Mutating a minibinder against a VapC family toxin

Target, a bacterial type II toxin-antitoxin system VapC family toxin: MVEFLRDSADTAKALKTIKPENLAISAVTRMELLVGAWNNAEIRKIEKSLDAIQEIAISEDISAKAIDLIRKYAKSHGLKIPDAIIAATAMDQSVELFTYNVRDFKFIKGLNLYSV

Starting binder, 66 residues: QSPFEQFLDQVEKIIKKLIEILEENEEVSEESAFAAAGGGSLALLKLFLAMELFVYRKGKKARKKQ

Backbone model:
């Protein structure tokens, strides 16, 4: 437990070095965070924390890419729909994806993961 | 300091407090450590662990669609 917490603190520190203008989230990521909130007060807190972070909409191209990823990886690696859309977004935008759940994404060919 | 940076500061503070509690009280449960660290500590950590962020290198920016 303590080693996990230390790694998580190092990650938070590293993310603070990235200028907010160089960060974005998927609409799916925003929806997942809001769905996970316990109440409306937490929703407001989440929205405020993300205020300066760009959001990338699910375009037609992203939707098509996500379907292709599901076709390729759903049965072989258990790729879930939210993760497929997130990966497709990173690939469409030619950007790196940061996630604490690297295991859910590392098998996707053509996806670049951000390393802290 | 942006609201996102403030969020990350809060995450670091909660993590540091949890580590102190767990190291000083080897028999304390994780649930008790979260309670002692303050209300909402588990929720804050869960939010941080669930984030997926796109990172742009060297000044590149998200492409906007109209």
């Amino acid at each position: 437990m303590v080693e996990f917490l230390r790694d998580s603190a190092d990650t938070a520190k590293a993310l603070k070095t990235i200028k907010p203008e160089n960060l974005a989230i998927s609409a799916v990521t925003r929806m997942e965070l809001l769905v996970g909130a316990w109440n409306n007060a937490e929703i407001r807190k989440i929205e405020k924390s993300l205020d300066a972070i760009q959001e990338i909409a699910i375009s037609e191209d992203i939707s098509a890419k996500a379907i292709d990823l599901i076709r390729k990886y759903a049965k072989s690696h258990g790729l879930k729909i939210p993760d497929a859309i997130i990966a497709a977004t990173a690939m469409d935008q030619s950007v790196e994806l940061f996630t604490y759940n690297v295991r859910d994404f590392k098998f996707i060919k053509g996806l670049n993961l951000y390393s802290v | 300091q942006s609201p996102f940076e403030q969020f990350l500061d809060q995450v670091e503070k909660i993590i540091k407090k949890l580590i102190e509690i767990l190291e000083e009280n080897e028999e304390v449960s994780e649930e008790s450590a979260f309670a002692a660290a303050g209300g909402g500590s588990l929720a804050l950590l869960k939010l941080f662990l669930a984030m997926e962020l796109f990172v742009y290198r060297k000044g590149k920016k998200a492409r906007k669609k109209q």

The binder's first helix lies along the target helix bearing A9, A12 and K16, while its third helix reaches target L33 and Y100. A short binder strand, residues 53 to 55, pairs with the target's backbone at A24, E96 and F98. All structures and binding outcomes here are computed, and none has been measured.

Each mutant is compared with the template, the best design so far. Residues belong to the binder unless marked as the target's.

Q: Up, down, or flat: predicted binding after E12Y, K46R, L47S and R57N?

A: Up, and this mutant becomes the template. In the first helix, Y12 gives up a salt bridge to target K16 and lies against target A9 and K13, while E5 and D9 now pack against that same K16. S47 loses most of leucine's contact with target L33 and I46, N57 drops a salt bridge to target E96, and R46 has no steady partner. The tyrosine's broad face may help, but no mutation is isolated.

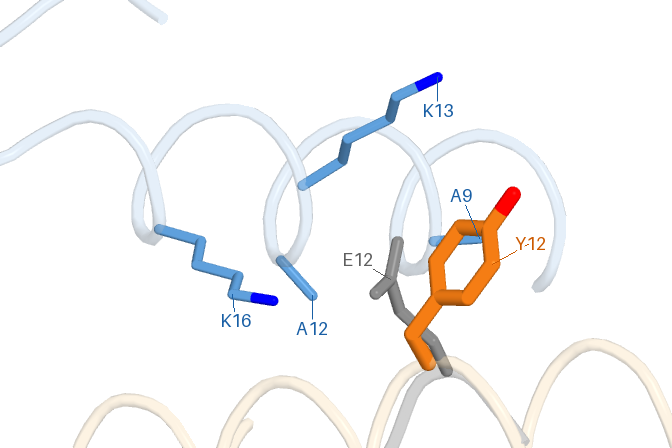
E12Y beside target A9, K13 and K16, with the old side chain gray, the new one orange and target residues blue. Dashes in these pictures mark polar contacts in a single prediction; the text goes by what most predictions agree on, which may be fewer bonds.

Q: What happens to predicted binding if we go with E23A, E30D, E52D and Y56H?

A: It gets weaker, so the template stays. A23 loses the first helix's salt bridge to target R6. Just past the strand, H56 keeps its backbone pairing but loses contact with target V95 and a hydrogen bond to target Q93. D52 switches its hydrogen bond from target T29 to T99, and D30 still touches target M1. The losses at 23 and 56 are plausible causes.

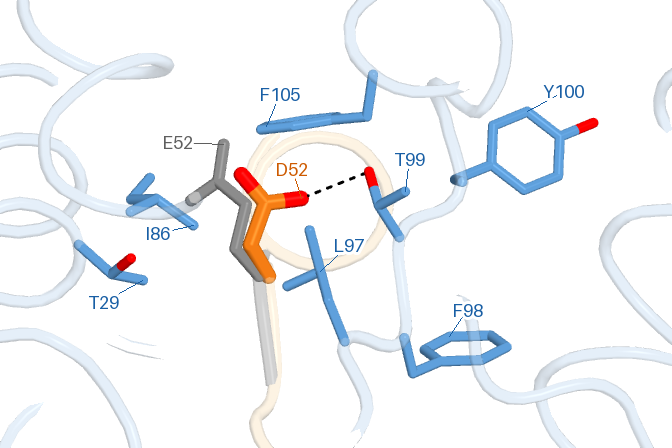
E52D among target T29, I86 and T99.

Q: Choose one label for the predicted effect of P3S with A50I: beneficial, detrimental, or neutral.

A: Beneficial, and both enter the template. Near the start of the first helix, S3 hydrogen-bonds to the backbone of target K48, which proline cannot do. In the third helix, I50 rests on target L33, which alanine hardly reaches. Either the polar bond or the added hydrophobic contact could account for the gain.

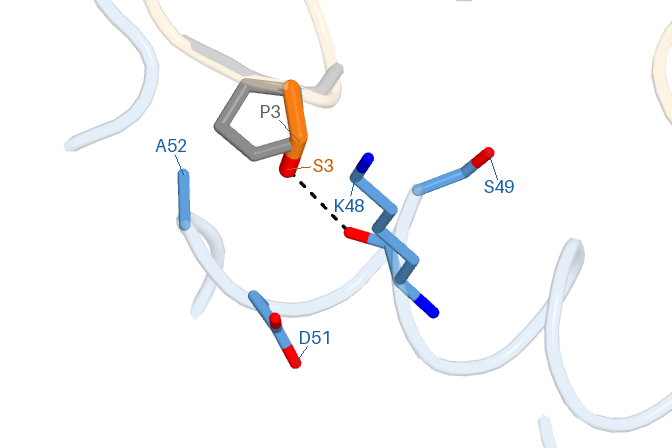
P3S near target K48 and S49.

Q: Could Q1T, R46N, F48L and I50V give the binder a tighter predicted hold?

A: No, a far looser one, and the template stands. In the third helix, F48 lies against target T11, A12 and L15, whereas L48 reaches only target Y100. V50 retreats from target L33, and N46 loses arginine's hydrogen bond to the backbone of target G36. Position 1 has little contact to lose. Shortening these side chains probably leaves the surface underfilled.

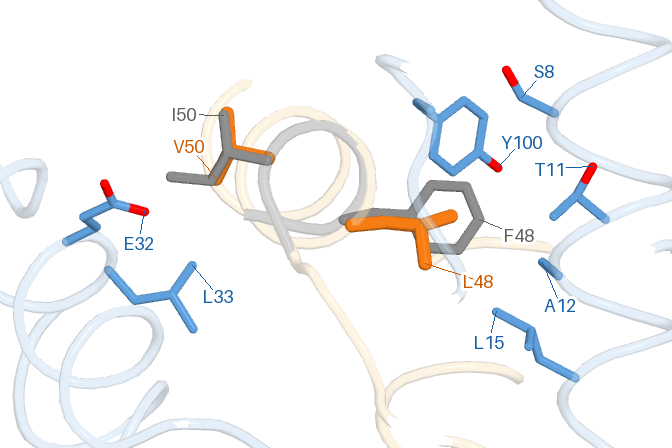
F48L and I50V with target T11, A12, L15, L33 and Y100.

Q: Consider Q1M, L8A, E52D and V55I. Do they raise, lower, or preserve predicted binding?

A: They lower it sharply, so none is kept. A8 no longer reaches target L15, and nearby F4 loses its backbone bond to target S49. D52 again turns to target T99, I55 adds contact with target F98, and M1 has no steady partner. Trimming L8 may unseat the first helix, though the mutations cannot be separated.

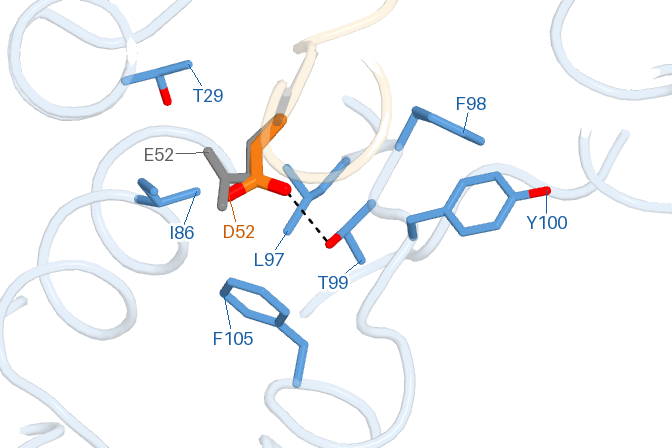
E52D with target T29, T99 and F98.

Q: Up, down, or flat: predicted binding after Q1M, M51T, E52R and K65A?

A: Down, leaving the template in place. In the loop before the strand, R52 replaces a glutamate lying close to target E32 and D83 and forms salt bridges with target D83 and D104. That looks attractive, but the hydrogen bond to target T29 goes, and T51 only grazes target L33, which methionine covers. Positions 1 and 65 hardly engage. Better charge matching is not enough in this combination.

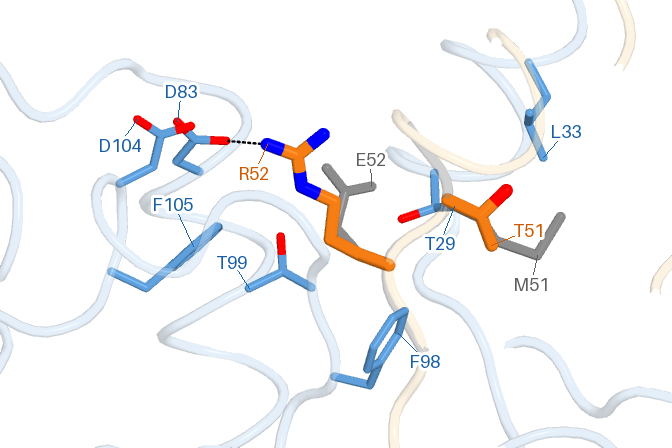
E52R and M51T near target L33, D83 and D104.

Q: What happens to predicted binding if we go with F54L and Y56L?

A: It is roughly unchanged, and the template stays. F54 points from the strand into a largely hydrophobic pocket. Leucine retains target A24, I25, A90 and V95 there, though it loses others, including target I86 and L97. L56 gives up the bond to target Q93 but still covers target V95. Both backbone pairings survive, suggesting that nonpolar side chains can serve here without a ring.

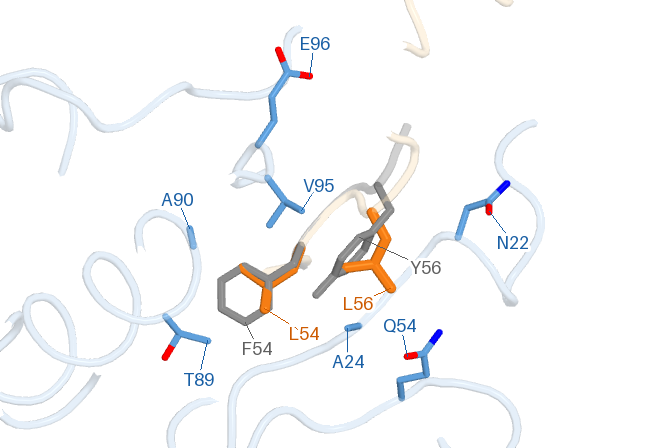
F54L and Y56L against target N22, A24, A90 and V95.

Q: Choose one label for the predicted effect of I15L, L18A, E23K and F54I: beneficial, detrimental, or neutral.

A: Detrimental, so they are dropped. K23 turns a salt bridge with target R6 into a meeting of positive charges. L15 and A18 both pull back from target L5, and I54 touches less of the pocket. Repulsion and thinner packing along the first helix offer a likely explanation.

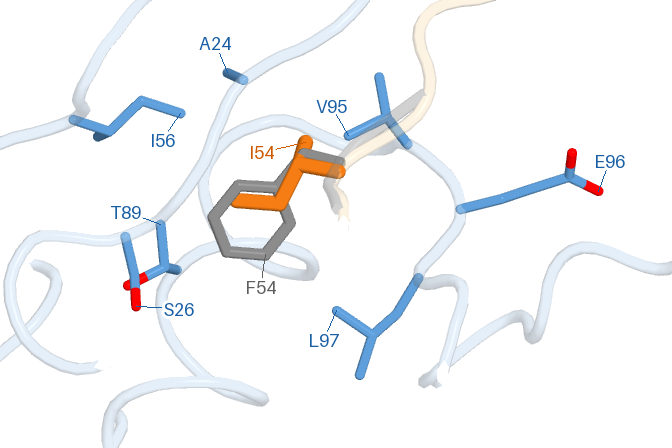
F54I among target A24, I56, T89 and V95.

Q: Could I15L, I19V, L49F and E52D give the binder a tighter predicted hold?

A: Yes, a tighter hold, and this becomes the template. F49 keeps leucine's contacts with target F4 and Y100 and adds target S8, plausibly because a ring suits these aromatic neighbors. D52 bonds to target T99 while remaining near the acidic residues. L15 loses target L5, and V19 loses target V2. Both I15L and E52D also occur in mutants predicted to be weaker, so sharing a loss does not show that a mutation is harmful.

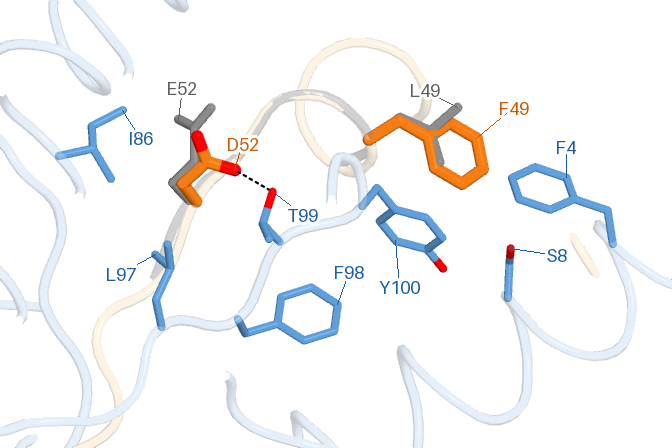
E52D and L49F beside target F4, S8, T99 and Y100.

Q: Consider S2G, F4Q, F54Q and K60L. Do they raise, lower, or preserve predicted binding?

A: They lower it greatly, and the template remains. The binder shifts on the target. Q4 loses phenylalanine's packing against target L23 and I53 and its backbone bond to target S49. Q54 stays in the pocket and bonds to the backbone of target A90, but an amide probably suits those nonpolar walls poorly. Positions 2 and 60 have only faint contacts to give up.

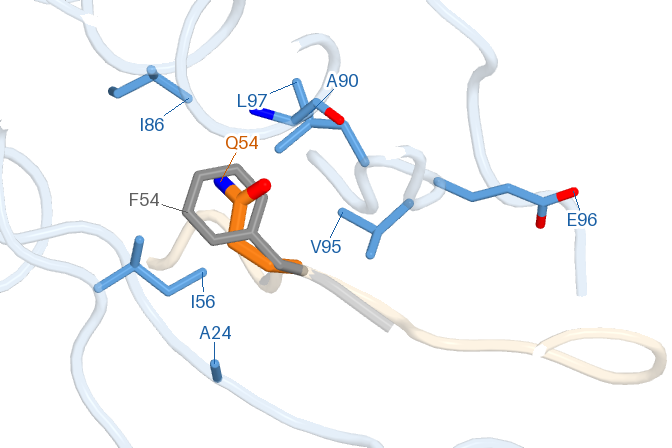
F54Q among target A24, I56, A90 and V95.

Q: Up, down, or flat: predicted binding after S47I and F48Y?

A: Flat, so neither is adopted. I47 settles against target K45 and I46. Y48 hydrogen-bonds to target Y100 and the backbone of target S8 and A12, but leaves target L15, and F4 loses its backbone bond to target S49. Gains and losses may cancel, and the extra hydroxyl appears tolerated.

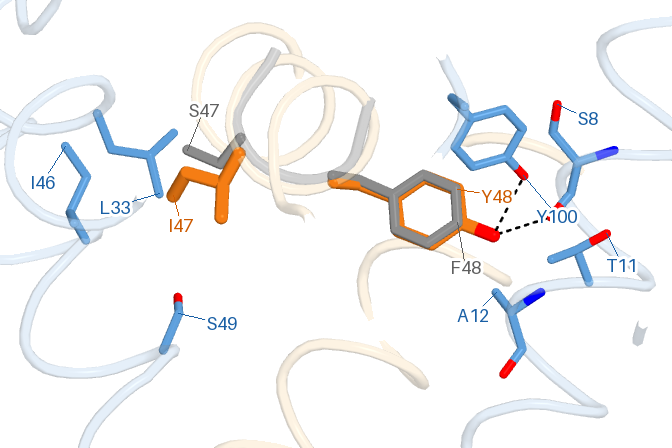
F48Y and S47I near target S8, A12, I46 and Y100.

Q: What happens to predicted binding if we go with F4N, E23Q, A43V and N57E?

A: It gets much weaker, and the template is kept. The complex cannot be placed reliably, so the new contacts are unknown. The mutations remove the ring that meets target L23 and I53 and the charge that pairs with target R6. They also enlarge A43 beside target E42 and put an acid near target E96. A polar residue at position 4 again accompanies a large drop, making it a suspect.

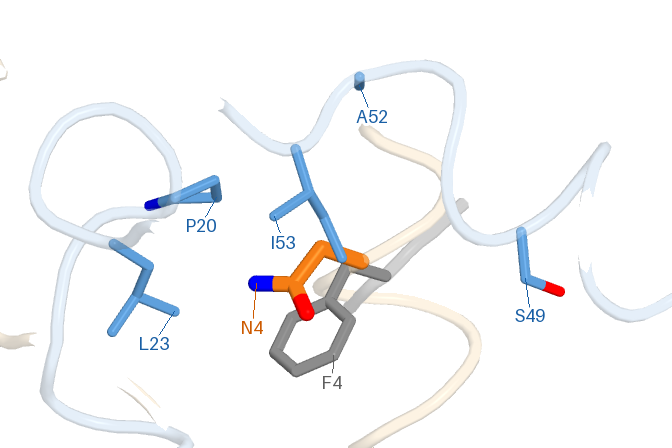
F4N with target L23, S49 and I53.

Q: Choose one label for the predicted effect of E5Q, E30L, S47I and F54I: beneficial, detrimental, or neutral.

A: Neutral, and the template is unchanged. Q5 adds a bond to the backbone of target K16, L30 still touches target M1, and I47 again meets target K45 and I46. I54 keeps its backbone pairing and target A24, I56 and T89. Isoleucine thus seems acceptable in the pocket, which points toward the first helix for the earlier loss involving F54I.

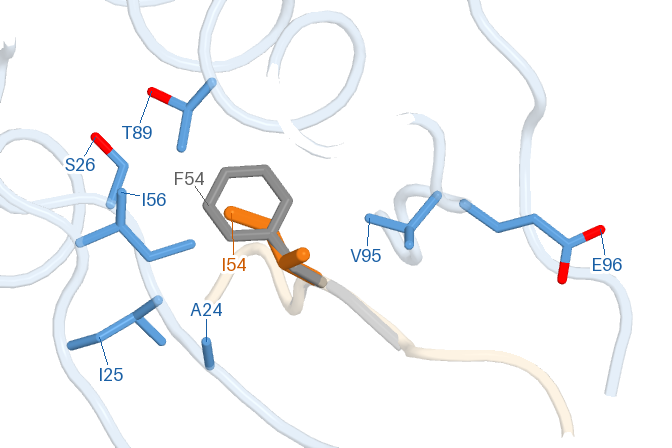
F54I beside target A24, I56 and T89.

Q: Could E5D, Y12F, F48L and Y56N give the binder a tighter predicted hold?

A: No, a much looser one, so all are discarded. L48 again withdraws from target A12 and L15. N56 loses target V95 and Q93, and D5 loses target P20, while F12 retains tyrosine's contacts. Both mutants carrying F48L fall steeply, suggesting that this position needs a ring, although neither tests it alone.

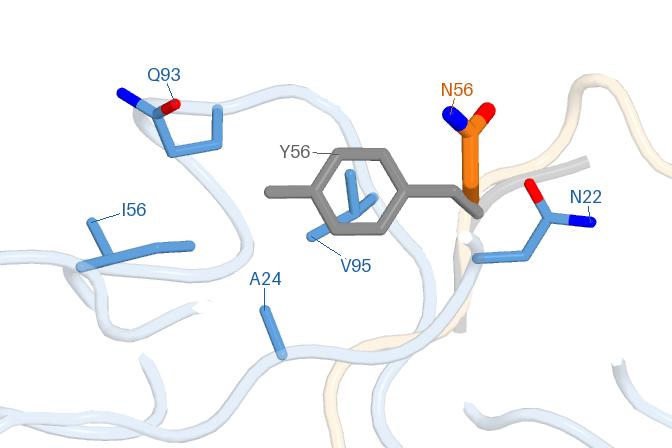
Y56N near target N22, Q93 and V95.

Q: Consider V19Y, F54K, Y56H and A62Q. Do they raise, lower, or preserve predicted binding?

A: They lower it drastically, and the template stays. No dependable arrangement of the complex emerges, so only the old contacts can guide us. K54 would bury a charge in the hydrophobic pocket, probably at high cost. Y19 might crowd target L5 and R6, and H56 replaces the tyrosine covering target V95. A62 is only peripheral.

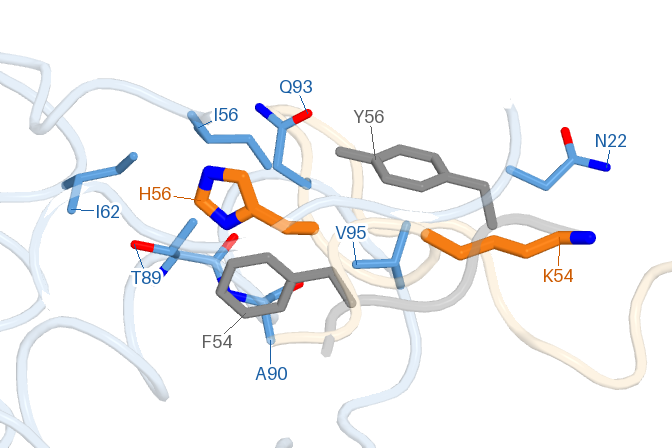
F54K and Y56H laid onto the template's pose, with target N22, A90, Q93 and V95.

Q: Up, down, or flat: predicted binding after A43S, M51Q, R63Q and K65R?

A: Down, and the template is retained. Q51 still meets target L33 but loses target L50, a hydrophobic partner better suited to methionine. In the tail, Q63 loses hydrogen bonds to target D92 and Q93, and R65 makes no steady contact. A new bond from S43 to target E42 apparently does not compensate.

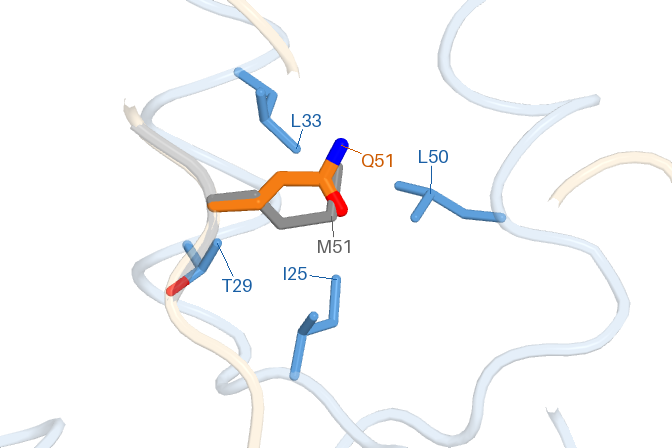
M51Q among target T29, L33 and L50.

The best design carries P3S, E12Y, I15L, I19V, K46R, L47S, L49F, A50I, E52D and R57N, and is predicted to bind far better than the start, with a confidently modelled interface.

Final binder: QSSFEQFLDQVYKILKKLVEILEENEEVSEESAFAAAGGGSLALLRSFFIMDLFVYNKGKKARKKQ

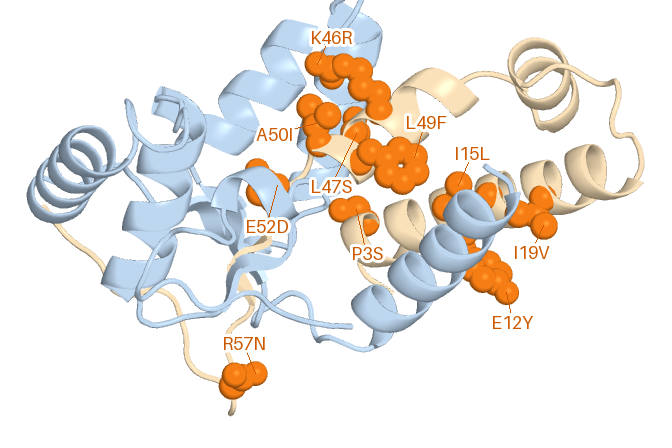
The final complex, with the target pale blue, the binder pale orange and side chains that differ from the start as orange spheres.

What does this target want? Most mutations come in groups, so the lessons are inferences. The predictions favor a paired strand at 53 to 55 with a hydrophobic residue at 54, where phenylalanine, leucine and isoleucine all serve, followed by tyrosine or leucine at 56. They favor F4 against target L23 and I53, L8 against target L15, rings at 48 and 49, and long nonpolar side chains at 50 and 51 over target L33. Around that core, they support E23 opposite target R6, S3 bonding to target K48, Y12 on the target's helix and R63 in the tail, with aspartate acceptable at 52.

The predictions argue against polar residues at 4, 51 and 54, histidine or asparagine at 56, shrinking 8, 48 or 50, and removing or reversing the charge at 23. New hydrogen bonds and salt bridges do not reliably make up for lost packing.